Replacements in a minibinder against Moraxella atlantae UPF0178 protein NCTC11091_01538

Target sequence, possibly one domain of the protein: MRQSPITLWIDADACPVVVRKLVLKQAERTATSTIFVANHALPLPRLPMVQQVTVTAGFDQADDYIAAHVSTGDIVVTADIVLADTVISQGARVVTPHGKIYDASNIKPALNARDLMDTLRGTGVLGGGQKTNGRNAQPQQAAYNNQHKQAFANVLNAWLNAAKSTY

Starting minibinder, 76 residues: MLKITFKLDKDAENGPVIYIYEDGKVADYIIYDKEKKIFYVPFGGDEYEYTKKELKIMIKAFKDNPLFEVELIGLN

Folding the sequences together gives this model.
């Protein structure tokens, strides 16, 4: 029975620790089914509404899992624009860890920006760039500030409160 | 048309940061690594290492593309 309560999906590879803590607090407060998806085990508390899905070693398996299981009305927390586009088309709501909301009206410009960067790399205008996946994750956390935290918290709280009210 | 703002915060705690705003809301950030003299540039969930010259090329490409309106704060 998917119409209530909604599921909150967390692309955990994209989330700073402070975002994980905010999500856990709000999932418990609203009794929202929350699924963390990652390619490794996370140190999560034992809460009845919180699950962890560990996908096997493989490229992009977490994104595929979320896209395969999300339902209309669900919430997805991710910074991945391709995953965001996929789950929006399935009726889900998307917010990034920085509080940016993606929906059908604004996702296309974001994809256009990604496509421009791909073109610049593919044509050699940019020197191809060194991909930094698997690097020390500290730089992103260092730039994450209270303004980002508050923006994300505001969106998540509003969406979880609204979902509970329509329950 | 997407409005993109690149705003430099040269005084950020761990070194200079360039915030990326989309339609007035912060969407991401570019971090400078002083030791390597590179920028970590995120787009679409991926992150790439670019030199200052490459960063300028990227910004110019967005400025020249009619799908975007680009504003620079602190980078001129």
């Amino acid at each position: 029975m998917r119409q209530s309560p909604i599921t909150l999906w967390i692309d955990a590879d994209a989330c700073p620790v402070v975002v994980r803590k905010l999500v856990l607090k709000q999932a418990e407060r609203t009794a929202t089914s929350t699924i963390f998806v990652a390619n490794h085990a996370l140190p999560l508390p034992r809460l009845p509404m919180v699950q962890q899905v560990t996908v096997t070693a493989g490229f992009d398996q977490a994104d595929d899992y979320i896209a395969a299981h999300v339902s209309t009305g669900d919430i997805v927390v991710t910074a991945d624009i391709v995953l965001a586009d996929t789950v929006i088309s399935q009726g889900a709501r998307v917010v990034t860890p920085h509080g940016k909301i993606y929906d059908a009206s604004n996702i296309k410009p974001a994809l256009n920006a990604r496509d421009l960067m791909d073109t610049l790399r593919g044509t050699g205008v940019l020197g191809g760039g060194q991909k930094t996946n698997g690097r020390n994750a500290q730089p992103q956390q260092a730039a994450y500030n209270n303004q980002h935290k508050q923006a994300f918290a505001n969106v998540l709280n509003a969406w979880l409160n609204a979902a509970k009210s329509t329950y | 048309m997407l409005k993109i703002t690149f705003k430099l915060d040269k005084d950020a705690e761990n070194g200079p940061v360039i915030y990326i705003y989309e339609d007035g809301k912060v969407a991401d950030y570019i971090i400078y690594d002083k030791e390597k003299k590179i920028f970590y540039v995120p787009f679409g969930g991926d992150e790439y290492e670019y030199t200052k010259k490459e960063l300028k090329i990227m910004i110019k490409a967005f400025k020249d593309n009619p799908l975007f309106e680009v504003e620079l704060i602190g980078l001129n």

The site on the target included a helical face from Pro109 to Leu120, a loop through Leu126, Gln130 and Thr132, and a largely helical stretch from Pro139 to His148, along with patches around Ile81 and Lys100. The binder met it with a helix and several strands. All structures were modelled, and effects on binding were computed rather than measured. Each mutant was made from, and compared with, the best design so far, called the incumbent.

F68L changed a phenylalanine in the binder's sixth strand that lay against target Asn112, Ala113 and Leu116. Predicted binding was reduced. The mutant could not be placed reliably on the target, so its contacts were unknown. Leucine is hydrophobic too, which suggested that the size or flat shape of the ring mattered.

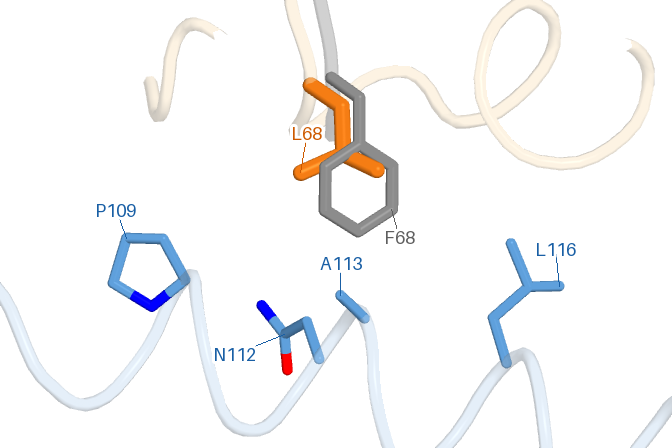
F68L beside target Pro109, Asn112, Ala113 and Leu116, with the old side chain gray, the new one orange and target residues blue. These views use one predicted model apiece and draw its polar contacts as dashes; only those that persist from model to model count as bonds in the text.

I31L and K36Y were made together. Binder Ile31, in the third strand, touched target Pro139 and Ala143, while the loop residue Lys36 had no consistent partner. The pair was predicted to be deleterious. No dependable model of the complex emerged, and the loss could not be assigned to either replacement.

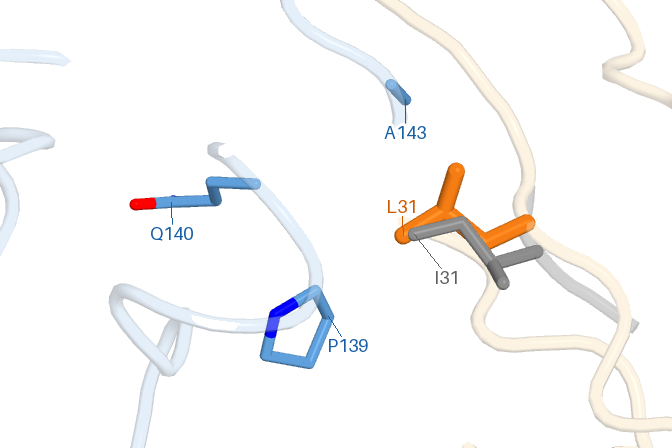
I31L with target Pro139, Gln140 and Ala143.

A61L enlarged an alanine in the binder's helix that rested on target Leu120. It reduced predicted binding and left the binding geometry uncertain. A methyl group may have been all that fitted comfortably between the two helices.

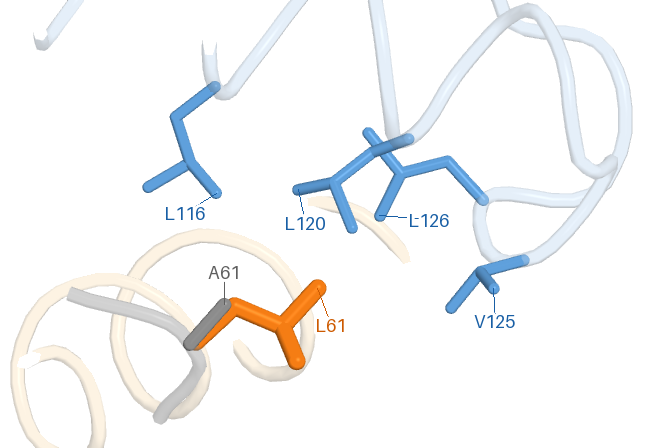
A61L among target Leu116, Leu120, Val125 and Leu126.

Y40D put aspartate in the binder's fourth strand, where tyrosine had contacted target Thr132. The prediction was a deleterious effect, with no well-defined complex to inspect. Trading a broad ring for a short carboxylate probably removed packing surface and added a charge that was costly to shield from water.

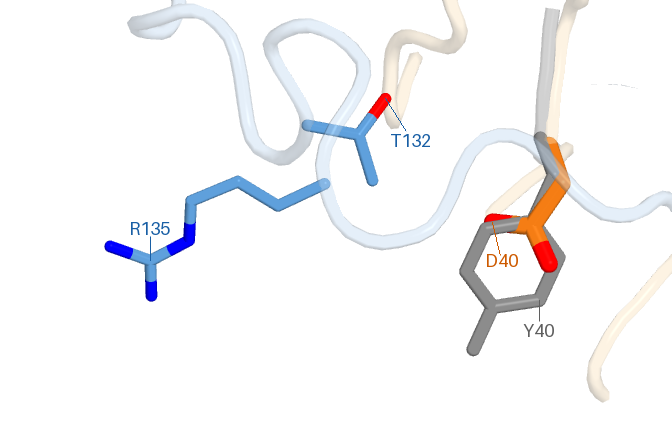
Y40D near target Thr132 and Arg135.

L67S and F68D made neighbouring binder residues polar. Leu67, in a loop, had touched target Asn112, and Phe68 had covered Asn112, Ala113 and Leu116. Predicted binding was greatly reduced, and the mutant's position on the target was unresolved. Loss of hydrophobic cover over the target helix was a likely cause, though each replacement's share was unknown.

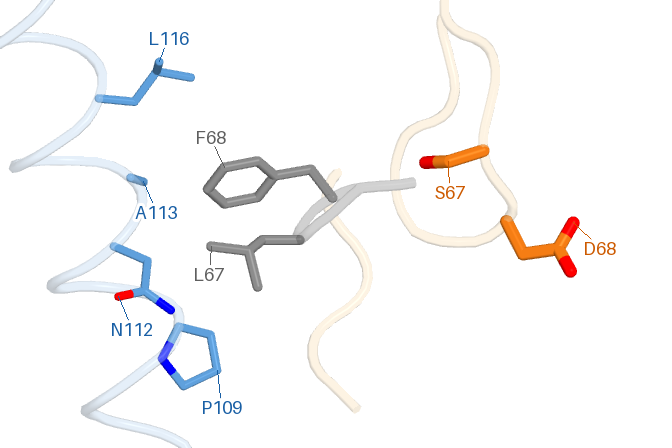
L67S and F68D, overlaid on the earlier design's pose, with target Pro109, Asn112, Ala113 and Leu116.

F62I replaced a ring in the binder's helix that sat against target Ala113, Leu116 and Met117. This was predicted to be deleterious, and the starting design remained the incumbent. No trustworthy contacts were available, but isoleucine, smaller and branched close to the backbone, plausibly could not span the same patch.

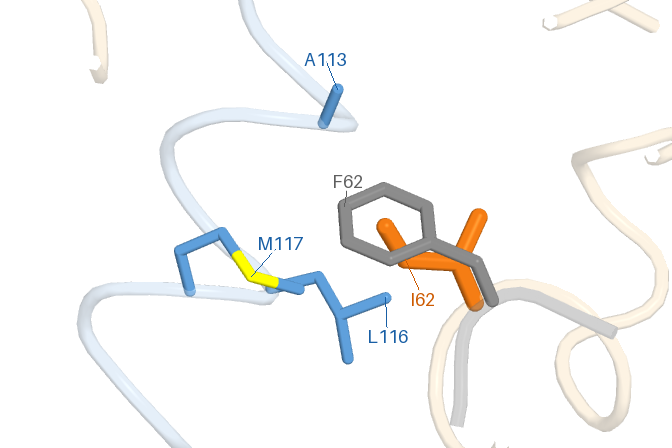
F62I facing target Ala113, Leu116 and Met117.

V26A trimmed a valine in the binder's third strand that leaned on target His148. Predicted binding improved, and the mutant became the incumbent. Ala26 only grazed target His98, Lys100, Gln147 and His148. Elsewhere, binder Tyr29 gained contact with target Tyr144, and binder Gly44 and Gly45 formed backbone hydrogen bonds with target Ile81 and Ala79, respectively. The smaller side chain may have let the binder settle more favorably as a whole.

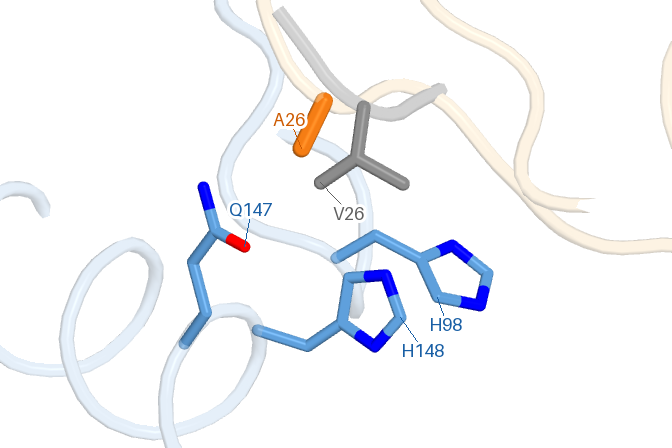
V26A with target His98, Gln147 and His148.

F68S exchanged the binder ring covering target Asn112, Ala113 and Leu116 for serine. Relative to the new incumbent, predicted binding was reduced. Ser68 made no lasting contact. Binder Asp23 gained a salt bridge to target Lys100, binder Phe43 reached Arg114 and binder Asn65 hydrogen-bonded to Asn112, apparently without compensating. Together with the leucine and aspartate mutants, this pointed to a need for a large aromatic at position 68.

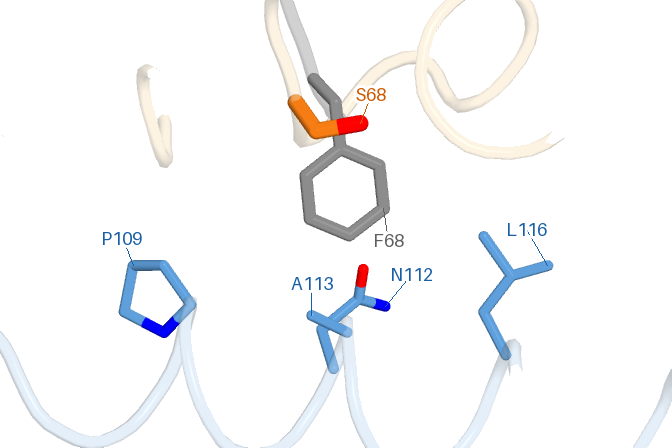
F68S beside target Pro109, Asn112, Ala113 and Leu116.

E47L altered the binder's fifth strand, where glutamate had hydrogen-bonded to target Thr132 through backbone and side chain and formed a salt bridge with Arg135. The replacement was predicted to be beneficial and was kept. Leu47 preserved the backbone bonds and nestled against target Thr132, Arg135 and Gln140. Meanwhile, target Arg121 switched its hydrogen bond from binder Tyr48 to Tyr50, which also packed against it. Nonpolar packing may have been worth more here than polar bonds that competed with water.

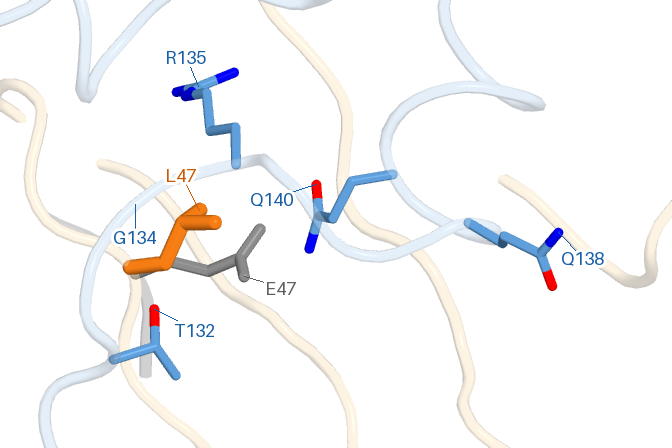
E47L with target Thr132, Arg135, Gln138 and Gln140.

Y19F and E49V were combined. Binder Tyr19, in the second strand, touched target His148; binder Glu49, in the fifth, touched Thr132 and paired with the backbone of Gln130. A large reduction in predicted binding followed. Phe19 still met His148, and Val49 kept the backbone bond but lost Thr132. Binder Tyr50 also lost its hydrogen bond and packing with target Arg121. The Tyr19 hydroxyl, bonded to target Asn145 in the starting design, may have mattered, as may the disturbance along the fifth strand, but the two could not be separated.

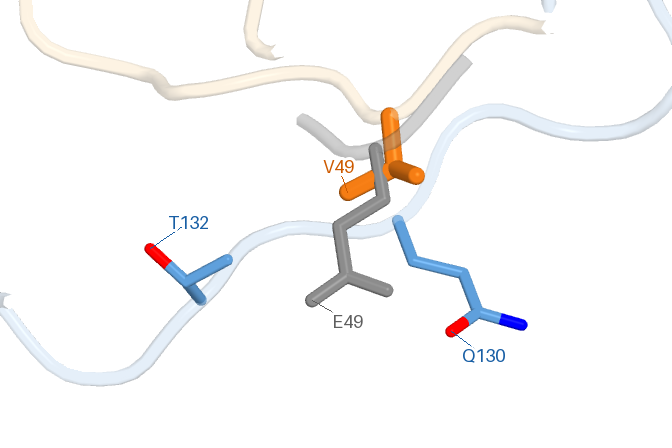
E49V next to target Gln130 and Thr132.

K25Q removed a positive charge from the binder's third strand, where lysine had brushed target Lys100. With predicted binding improved, this mutant took over as incumbent. Gln25 lay against Lys100 and hydrogen-bonded to it, so a mild repulsion had probably given way to a favorable polar contact.

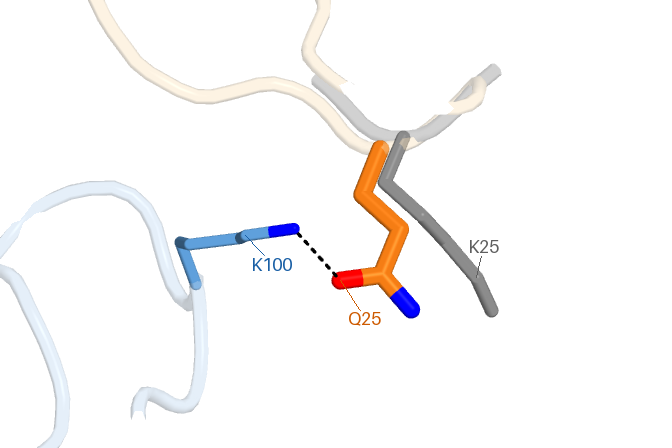
K25Q beside target Lys100.

Y48D replaced a tyrosine in the binder's fifth strand that contacted target Arg121, Gln130 and Lys131. It was predicted to be deleterious. Asp48 formed a salt bridge with Arg121 but no longer reached the other residues, and binder Tyr50 lost its contacts with target Arg121 and Gly129. The new charge pair seemed a poor exchange for aromatic packing along the loop.

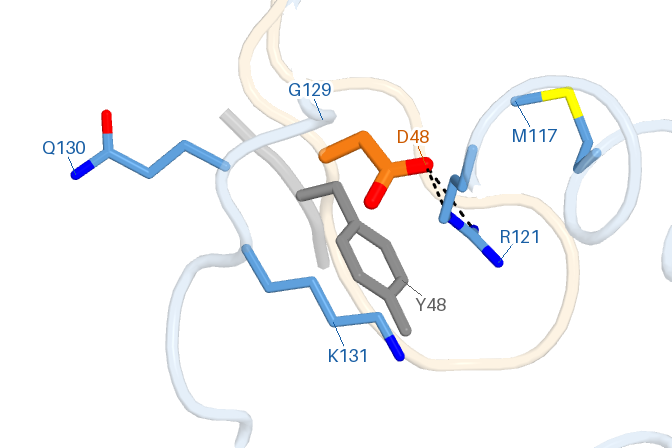
Y48D with target Met117, Arg121, Gly129, Gln130 and Lys131.

I31V and P42G reduced side-chain size in the binder's third and fourth strands. Ile31 had rested on target Pro139 and Gln140, and Pro42 had only skimmed Arg135. The pair improved predicted binding, and both were carried forward. Val31 lightly touched target Pro139 and Ala143, while Gly42 had no regular partner. Binder Tyr19 gained packing on target Ala143 and a hydrogen bond to its backbone, and binder Glu22 packed against Lys100. Binder Asp28 lost its salt bridge to target Arg135, and binder Tyr29 lost His98 and its bond to the Gln140 backbone. The sheet may have reseated, but neither replacement could be credited alone.

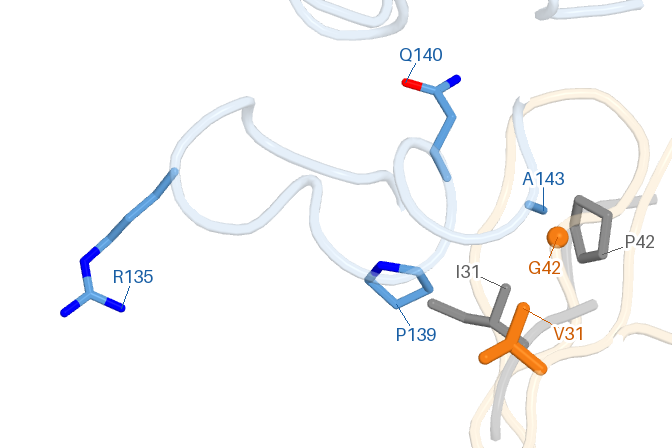
I31V and P42G with target Arg135, Pro139, Gln140 and Ala143.

D28H changed an aspartate in the binder's third strand that by then had no stable target contact. It was predicted to be beneficial and entered the incumbent. His28 made only glancing contact with target Ile81 and Tyr102. However, the backbones of binder Ala26 and Ala27 gained hydrogen bonds to target His98, and binder Tyr29 regained its bond to the Gln140 backbone. Binder Asp46 lost both a salt bridge with target Arg114 and an unfavorable approach to Asp118. Removing an unpaired charge may have helped the third strand lie against the target.

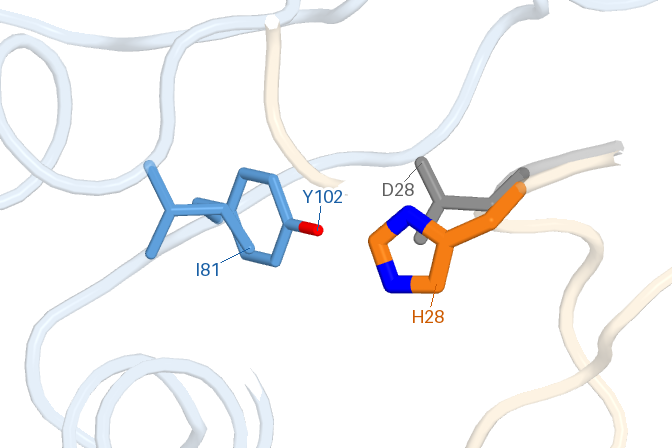
D28H near target Ile81 and Tyr102.

Q25R put arginine where the binder's glutamine hydrogen-bonded to target Lys100. Predicted binding was essentially unchanged, so the incumbent stood. Arg25 scarcely reached Lys100. Binder Asp46 returned to target Arg114 and Asp118, contact with target Gly128 passed from binder Tyr48 to Tyr50, and binder Leu47 lost a backbone bond to Gln130. Tolerance of arginine suggested that charge relief and the hydrogen bond did not fully explain the earlier gain from K25Q.

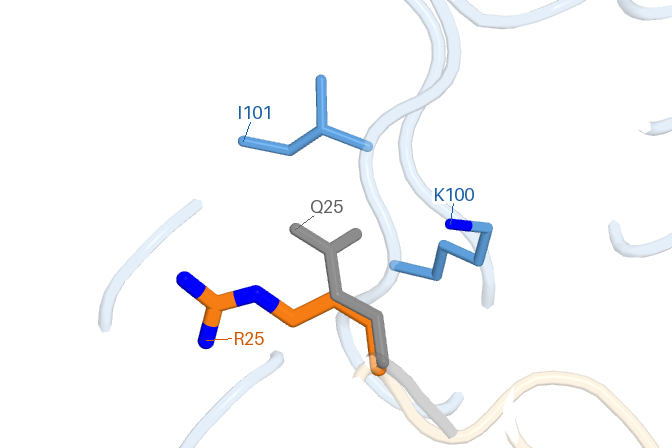
Q25R beside target Lys100 and Ile101.

N14L replaced a binder loop asparagine that touched target Ala142. The change was predicted to be neutral and was not kept. Leu14 touched the same alanine, and binder Asp46 gained a salt bridge to target Arg114. This small loop contact seemed indifferent to polarity.

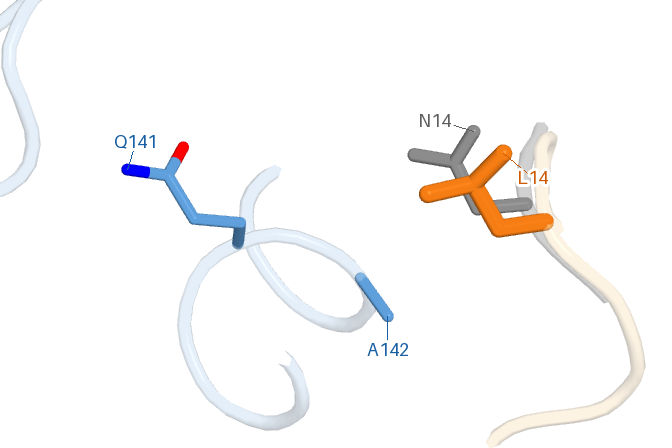
N14L with target Gln141 and Ala142.

A27D added a carboxylate to the binder's third strand, where alanine lay against target Lys100 and bonded through its backbone to His98. Predicted binding was reduced. Asp27 still touched Lys100 but formed no salt bridge, and both the His98 bond and the bond from binder Gln25 to Lys100 disappeared. The larger, charged group probably disturbed a close fit.

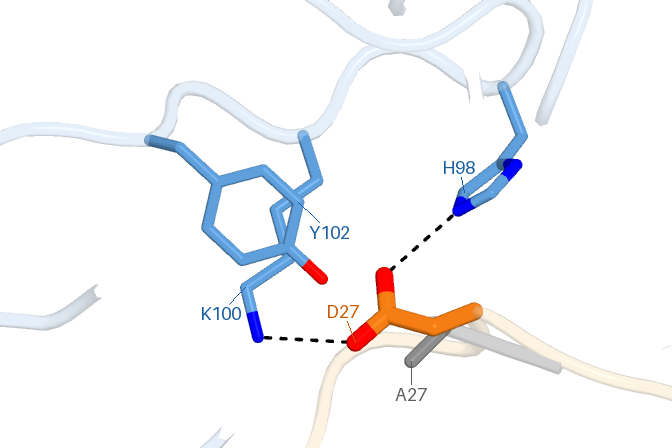
A27D with target His98, Lys100 and Tyr102.

The best design was the incumbent established by D28H, carrying K25Q, V26A, D28H, I31V, P42G and E47L. Its predicted binding was greatly improved over the start, and its interface was modelled with confidence.

Final sequence: MLKITFKLDKDAENGPVIYIYEDGQAAHYIVYDKEKKIFYVGFGGDLYEYTKKELKIMIKAFKDNPLFEVELIGLN

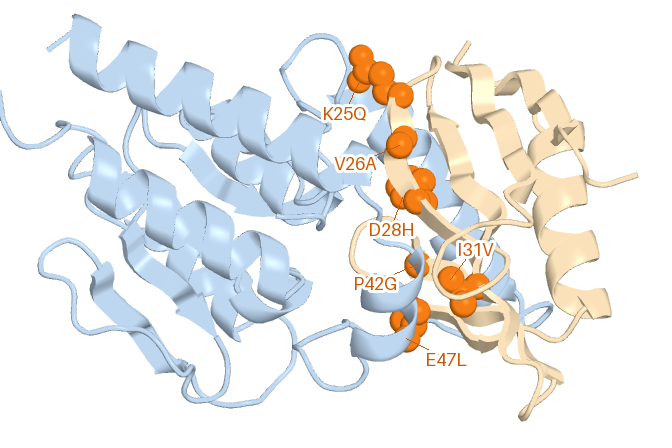
The final complex, with the target pale blue, the binder pale orange and side chains that differ from the start as orange spheres.

Overall, the predictions favored aromatic rings at binder positions 62 and 68 over the target helix around Ala113 and Leu116, with a small alanine at 61 opposite Leu120. Along the target's long loop and the stretch after it, they favored tyrosine over aspartate at binder positions 40 and 48, and leucine over glutamate at 47. Backbone hydrogen bonds from binder Gly44, Gly45 and Leu47 accompanied this packing. Binder Tyr19 and Glu49 were best retained, although they were tested only together.

Near target His98 and Lys100, the predictions favored alanine at binder positions 26 and 27, whose backbones bonded to His98, with glutamine or arginine at 25 and histidine at 28. Binder Val31 and Gly42 were favored as a pair. The changes to avoid were shrinking the aromatic anchors, even to other hydrophobic residues, enlarging the closely fitted alanines, and putting aspartate at packing positions, even beside a target lysine or arginine.